Biochemist: What surface of the target does this nanobody cover?

Structural biologist: A patch of helices, strands and loops on a helix-turn-helix transcriptional regulator from Chitinophagaceae. All structures and binding changes here are computed predictions, not observations.

Biochemist: The target sequence is: MYHAPLFICMKKRKPTKEDVRYLQDTLYVIGGKWRFLIMLSLAQGNNRFSDLKRSIAGITARTLSRELKALELNGIVIREMNNHDNTPDYNITIYCNSFDPVIQSMIDWGKQHRQNLKEAAKRTAAAKALSQPALTRTKKPR

The starting nanobody, numbered sequentially rather than by an antibody scheme, is: QVQLVESGGGLVQAEGSLRLSCLVSGDVKDLYDIGWYRQAPGKQREFVARILGENMKFYADSVRGRFTISKDNSKKTLYLQMGSLQPEDTAVYYCRLTLERSYWGQGTQVTVSS

Here is the predicted structure of the unmutated complex.
């Protein structure tokens, strides 16, 4: 069940054909900008279609309906009819819990990436200041 | 067969407190996704609070700071400590456990009088 970590960018080991296939399966399930937001919103108790739509800025009803259908077909979301008012109720499934480590790793990486972009911007600004002709053209020995 | 039974409801004055319990029976090893919902007369059932995993707790805005959700996996019991109760908290409170599908209890009535 547990596999050795894949270090593509560090080149510690070459990805196997199976590694690539598993990654493609994962991307097929979680691809797009909305699916993680939907899963997180469901975790927060936004179980009605209207609650989900309101909680996710910029999503259209058509897009939300399509994404929920895809998540349902992949076993991530369950759709049930409310006995009392005949409206759909959505929730994450227990199978979706297997994504918790993946989601956490993505969040952690996103934090590091945003910090790296801030540091890179500082280096670029510093380098640009050093290249300004008026400041860098003072006569120095050698 | 999985069954959920709520208890602890009743009549209480505004600003009072109640503690609800939900006992889960059947072949259930872990209360991984379990929570409380409520339905007031003439309204749709609404989310109150849930526990996801070991200790991730979520609350509806209307109850945050007044209600505390907790569970005891060894006793297969979910709790809801309700404080600073208001008349608008009057509803039937339902326990929900999500596995391959949702399992619901029969509900317990909470009535908050002014």
């Amino acid at each position: 069940m547990y596999h050795a970590p894949l270090f593509i960018c560090m080149k510690k080991r070459k990805p196997t054909k199976e590694d690539v296939r598993y990654l493609q399966d994962t991307l097929y399930v979680i691809g797009g900008k909305w699916r993680f937001l939907i899963m997180l919103s469901l975790a927060q108790g936004n179980n009605r279609f209207s609650d989900l739509k309101r909680s996710i800025a910029g999503i259209t009803a058509r897009t939300l309906s399509r994404e929920l259908k895809a998540l349902e077909l992949n076993g991530i979301v369950i759709r049930e009819m409310n006995n009392h008012d005949n409206t759909p109720d959505y929730n994450i499934t227990i199978y979706c819990n297997s994504f918790d480590p993946v989601i956490q790793s993505m969040i952690d990486w996103g934090k590091q990436h945003r910090q790296n972009l801030k540091e890179a911007a500082k280096r670029t600004a510093a380098a640009k200041a050093l290249s300004q002709p008026a400041l860098t053209r003072t006569k120095k020995p050698r | 067969q999985v069954q959920l039974v709520e208890s602890g409801g009743g009549l209480v004055q505004a600003e009072g407190s109640l503690r609800l319990s939900c006992l889960v029976s059947g072949d259930v090893k872990d209360l991984y996704d379990i929570g409380w919902y409520r339905q007031a007369p003439g309204k749709q059932r609404e989310f109150v609070a849930r526990i996801l995993g070991e200790n991730m707790k979520f609350y509806a805005d209307s109850v945050r700071g007044r209600f505390t959700i907790s569970k005891d996996n060894s006793k297969k019991t979910l709790y809801l400590q309700m404080g600073s109760l208001q008349p608008e908290d009057t509803a039937v409170y339902y326990c929900r456990l999500t596995l391959e599908r949702s399992y619901w209890g029969q509900g317990t009535q909470v009535t908050v009088s002014s």

Binder Leu52, in CDR2, rests against target Ala43 and Ile92. Would L52I make the binder better?

Structural biologist: Probably, yes, so this design becomes the parent sequence. Ile52 keeps only the Ala43 contact, and binder Arg50 loses its hydrogen bond to that residue's backbone. The contacts don't explain the gain.

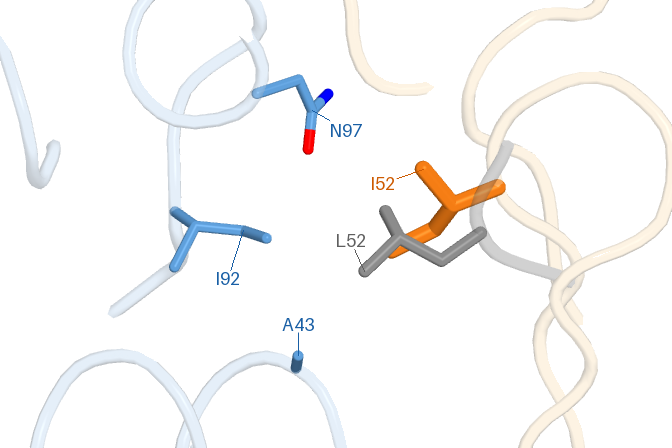
L52I, with the old side chain gray, the new one orange, and target Ala43, Ile92 and Asn97 blue. These views use one predicted model apiece and draw its polar contacts as dashes; the text counts only contacts that most of the models share.

Biochemist: Binder Ser102, in CDR3, hydrogen-bonds to target Glu80 through both backbone and side chain. S102T would impair recognition: true?

Structural biologist: True, it is predicted to be severely impaired, so serine stays. No reliable binding geometry emerges. Threonine's extra methyl may fit poorly against the target strand.

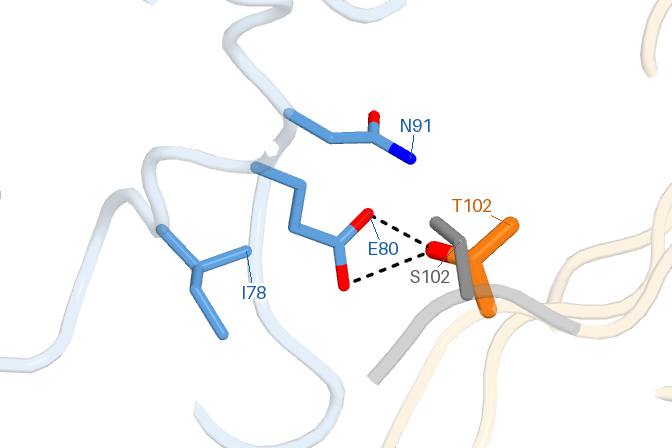
S102T beside target Ile78, Glu80 and Asn91.

Biochemist: Binder Met56, in CDR2, grazes target Asp100. Would you keep M56W or drop it?

Structural biologist: Keep it; predicted binding improves. Tryptophan makes no persistent target contact, so the reason is unclear.

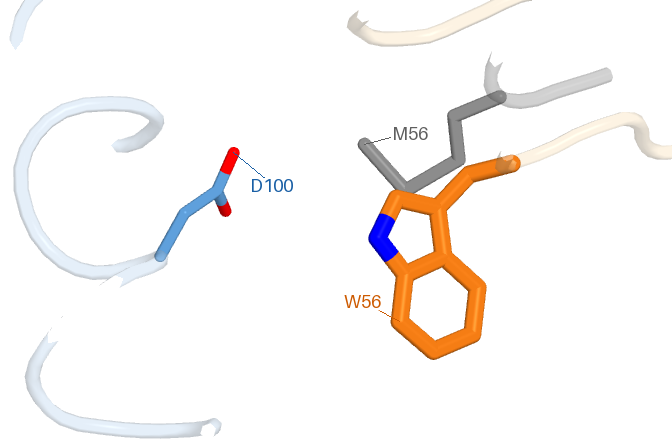
M56W beside target Asp100.

Biochemist: Binder Ser102 still bonds to target Glu80. If S102T were the only difference from this new parent sequence, would binding remain the same?

Structural biologist: No, it is expected to fall sharply, and the substitution is dropped. Again the complex cannot be modelled with confidence, which suggests that Trp56 doesn't compensate.

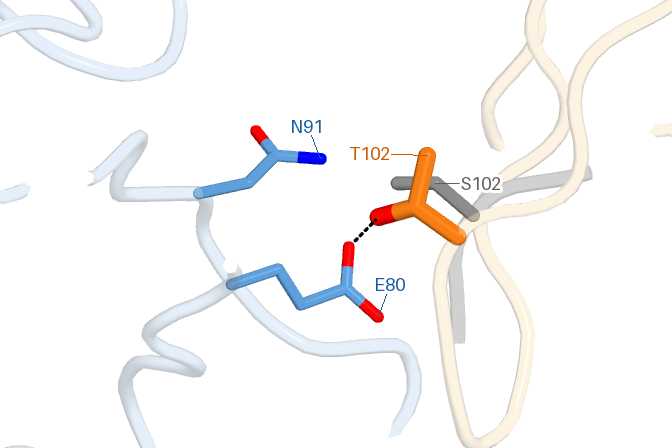
S102T beside target Glu80 and Asn91.

Biochemist: Binder Leu99, in CDR3, brushes target Ile94. Tell me what L99Y does to affinity.

Structural biologist: It lowers predicted affinity, so leucine stays. Tyrosine lies against Ile94, and binder Arg50 regains its bond to the target Ala43 backbone. Neither gain accounts for the decline.

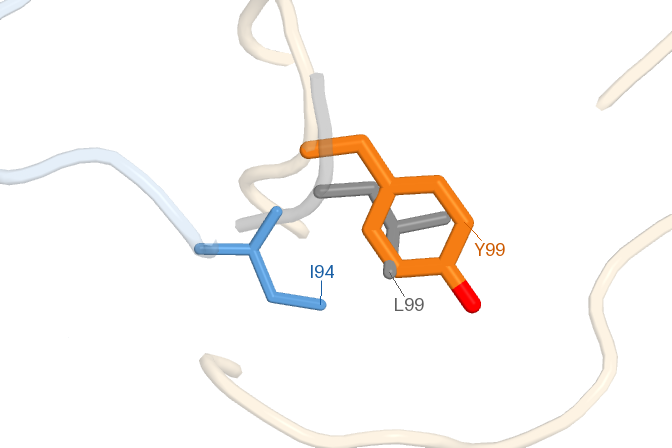
L99Y beside target Ile94.

Biochemist: Binder Phe58, in CDR2, covers target Ala43 and Gln44, while binder Leu99 and Ser102 meet Ile94 and Glu80 as before. Would F58I, L99E and S102T together make the binder better?

Structural biologist: Probably not; the design looks far worse and is set aside. Its placement is too uncertain to assign contacts. S102T may suffice for the damage, given its behavior alone, but the other substitutions aren't isolated.

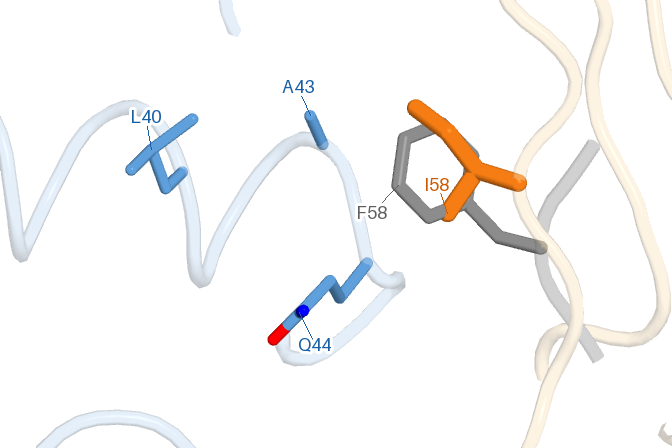
F58I beside target Leu40, Ala43 and Gln44.

Biochemist: Binder Asp33, in CDR1, lightly touches target Ile92 and Asn97. Is it true that D33N would impair recognition?

Structural biologist: Not true; predicted recognition improves, and Asn33 joins the parent sequence. It hydrogen-bonds to target Asn91 and the Ile92 backbone. Nearby, binder Asp30 gains a bond to target Asn97, and binder Tyr32 settles against target Cys96, bonding to its backbone. The likely reason is that an amide can donate hydrogen bonds, which a carboxylate cannot.

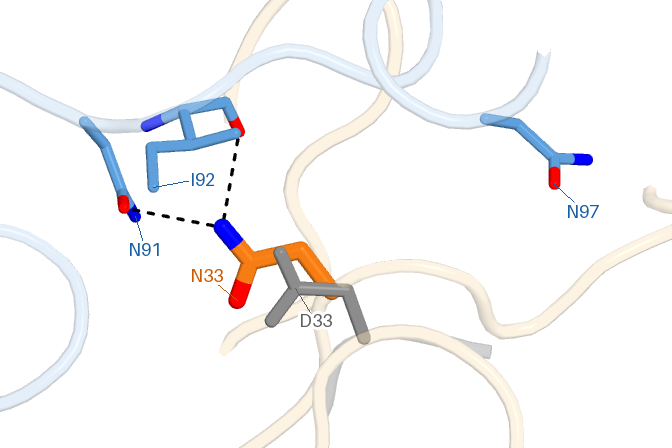
D33N beside target Asn91, Ile92 and Asn97.

Biochemist: So Asp30, in CDR1, now bonds to target Asn97. In CDR3, Arg96 forms salt bridges with target Glu80 and Asp89 and leans on Asn91, while binder Glu100 skims target Ile78 and Ile94. Keep or drop a design with D30I, R96S and E100D?

Structural biologist: Keep it as the parent sequence; computed binding improves. Ile30 packs against target Ile94, Ser96 has no lasting contact, and binder Asp100 skims the same pair. The new hydrophobic contact may help, and the salt bridges seem dispensable here, but no single substitution can take the credit.

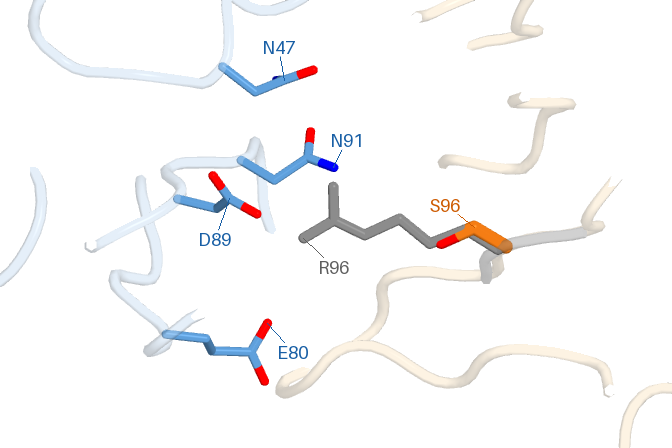
R96S beside target Asn47, Glu80, Asp89 and Asn91.

Biochemist: With binder Ile30 against target Ile94, would binding remain the same if I30T were the only change?

Structural biologist: Yes, about the same in the model, and isoleucine stays. Threonine only grazes target Ile94 and Asn97, and binder Arg45 loses its backbone bond to target Arg48. Close packing at position 30 therefore seems optional.

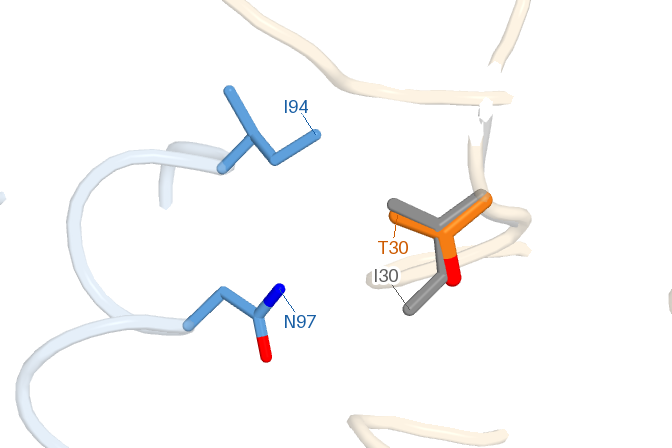
I30T beside target Ile94 and Asn97.

Biochemist: Binder Tyr32, in CDR1, lies across target Thr93, Ile94, Cys96, Asn97 and Asp100, hydrogen-bonding to that aspartate and the Cys96 backbone. What does Y32N do to affinity?

Structural biologist: It lowers predicted affinity greatly, so tyrosine stays. Asparagine reaches only Asn97. Binder Ile30 also leaves target Ile94, although binder Ile52 picks up target Ile92. A small amide probably cannot replace the ring's broad surface and the hydroxyl's reach.

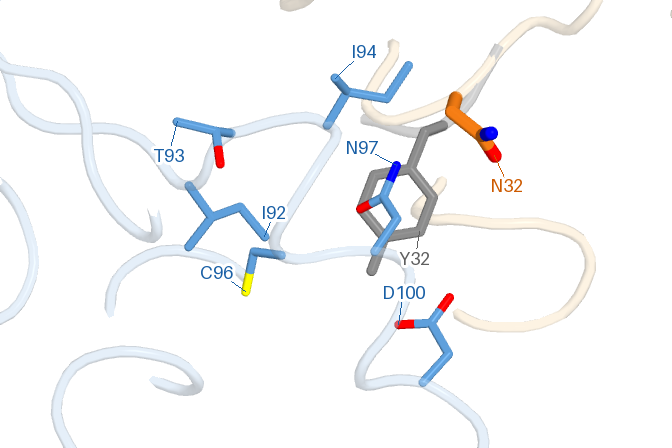
Y32N beside target Ile92, Thr93, Ile94, Cys96, Asn97 and Asp100.

Biochemist: Binder Trp56 now just reaches target Gln104 and Ile107. Would reverting it, W56M, make the binder better?

Structural biologist: Probably not; it looks unchanged, and tryptophan stays. Methionine finds no stable contact. Tryptophan's earlier advantage may depend on the surrounding sequence.

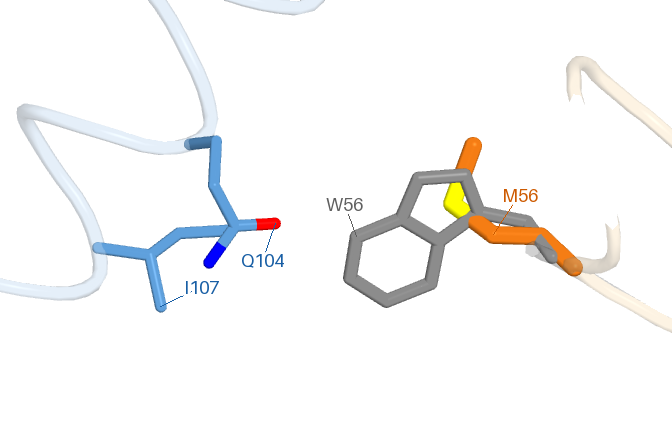
W56M beside target Gln104 and Ile107.

Biochemist: Binder Asp100 has glancing contact with target Ile78 and Ile94. D100E would impair recognition: true?

Structural biologist: Not true; predicted recognition holds steady, and the parent sequence stands. Glutamate touches the same residues just as lightly, so the extra length probably matters little.

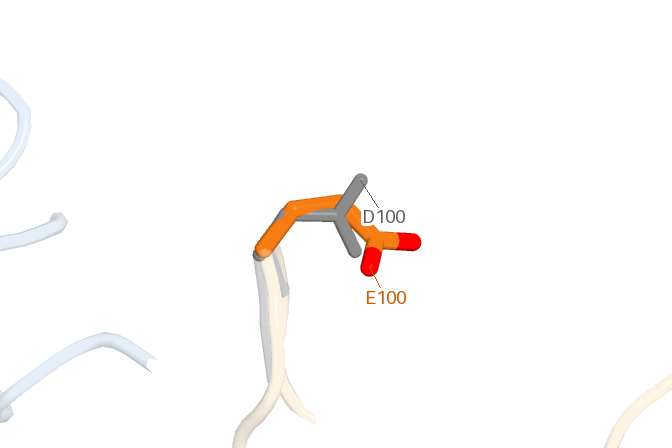
D100E in the binder, with no target residue close enough to draw.

Biochemist: Binder Leu99 now packs against target Ile94, and their backbones share a hydrogen bond. Would you keep L99F or drop it?

Structural biologist: Either way; modelled binding hardly shifts, so leucine remains. Phenylalanine preserves both interactions, and its ring apparently adds nothing useful.

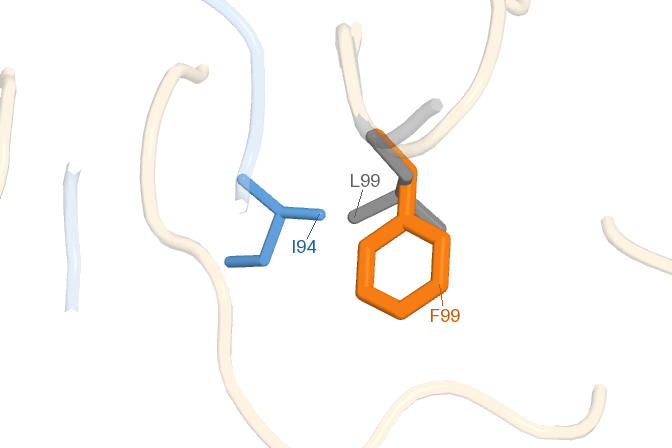
L99F beside target Ile94.

Biochemist: Binder Ile30 and Leu99 both meet target Ile94, and binder Ser102 holds target Glu80. With I30V, L99F and S102R together, would binding remain the same?

Structural biologist: No, it is predicted to decrease steeply, and the design is dropped. Val30 only brushes target Ile94 and Asn97, while Phe99 keeps leucine's contacts. Arg102 retains the backbone bond to Glu80 but trades the side-chain bond for a salt bridge with target Asp89. Binder Thr98 gains contact with target Ile78, and binder Arg45 loses its bond to target Arg48. Losing the small serine is my suspect, since threonine also fares badly, though S102R isn't isolated.

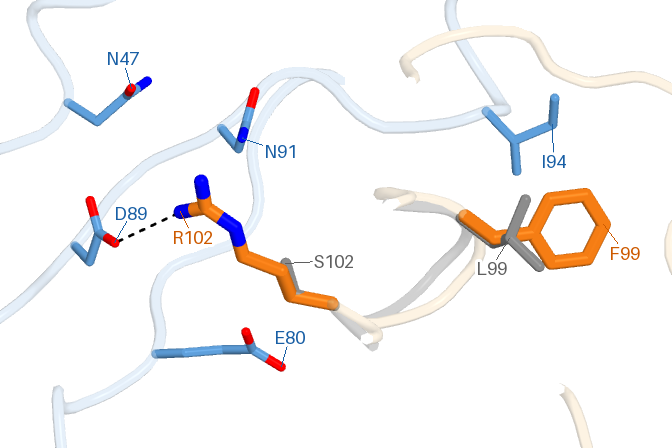
S102R and L99F beside target Asn47, Glu80, Asp89, Asn91 and Ile94.

Biochemist: Binder Asn33 bonds to target Asn91 and the Ile92 backbone. Tell me what N33D does to affinity.

Structural biologist: It lowers computed affinity sharply, so asparagine stays. Aspartate loses both bonds and scarcely reaches Ile92. Binder Ile30 also parts from target Ile94, and binder Tyr32 from target Cys96, suggesting that the amide helps seat much of CDR1.

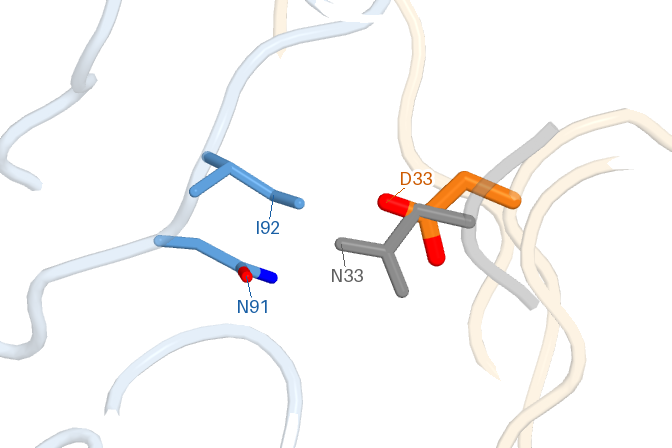
N33D beside target Asn91 and Ile92.

Biochemist: Binder Leu99 still has its packing and backbone bond with target Ile94. Would L99N make the binder better?

Structural biologist: Probably not; it looks unchanged, and leucine remains. Asparagine keeps both interactions. A backbone bond could explain this tolerance, though tyrosine's result in an earlier parent sequence suggests limits.

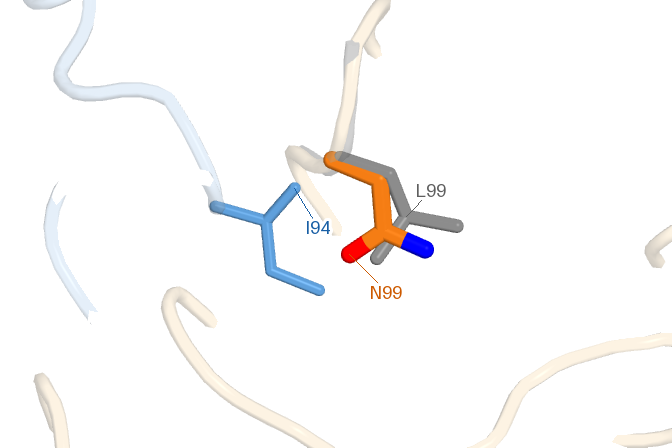
L99N beside target Ile94.

Biochemist: Which design is best overall?

Structural biologist: The one carrying D30I, D33N, L52I, M56W, R96S and E100D. It is predicted to bind far better than the start, with a confidently modelled interface.

Its sequence is: QVQLVESGGGLVQAEGSLRLSCLVSGDVKILYNIGWYRQAPGKQREFVARIIGENWKFYADSVRGRFTISKDNSKKTLYLQMGSLQPEDTAVYYCSLTLDRSYWGQGTQVTVSS

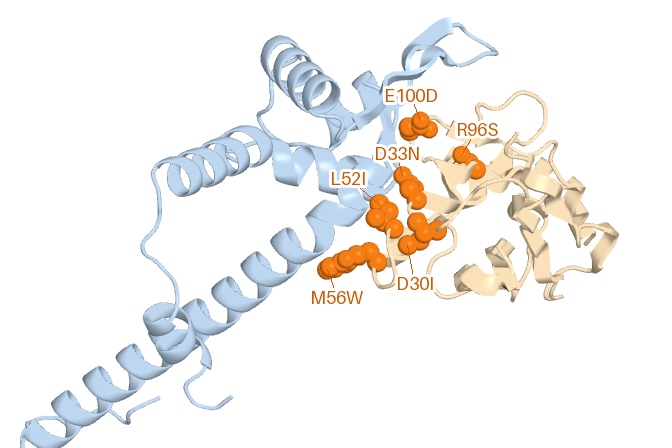
The final complex, with the target pale blue, the binder pale orange, and side chains that differ from the start as orange spheres.

Biochemist: What does this target want from a binder?

Structural biologist: The predictions favor three binder residues most clearly: aromatic Tyr32 spanning the target surface from Thr93 to Asp100, neutral Asn33 bonding to target Asn91 and Ile92, and small Ser102 offering its hydroxyl to target Glu80.

Around them, binder Phe47, Arg50, Ile52 and Phe58 cover target Leu42 through Gly45, while binder Tyr37 and Thr98 bond to target Asn47 and Asn91, respectively. Among those, only position 52 is varied alone, and isoleucine is favored over leucine. Binder positions 30, 56, 99 and 100 allow some variation.

The predictions argue against asparagine at 32, aspartate at 33, tyrosine at 99, and threonine or possibly other larger residues at 102. They also caution against assuming that an added salt bridge or tighter packing will help.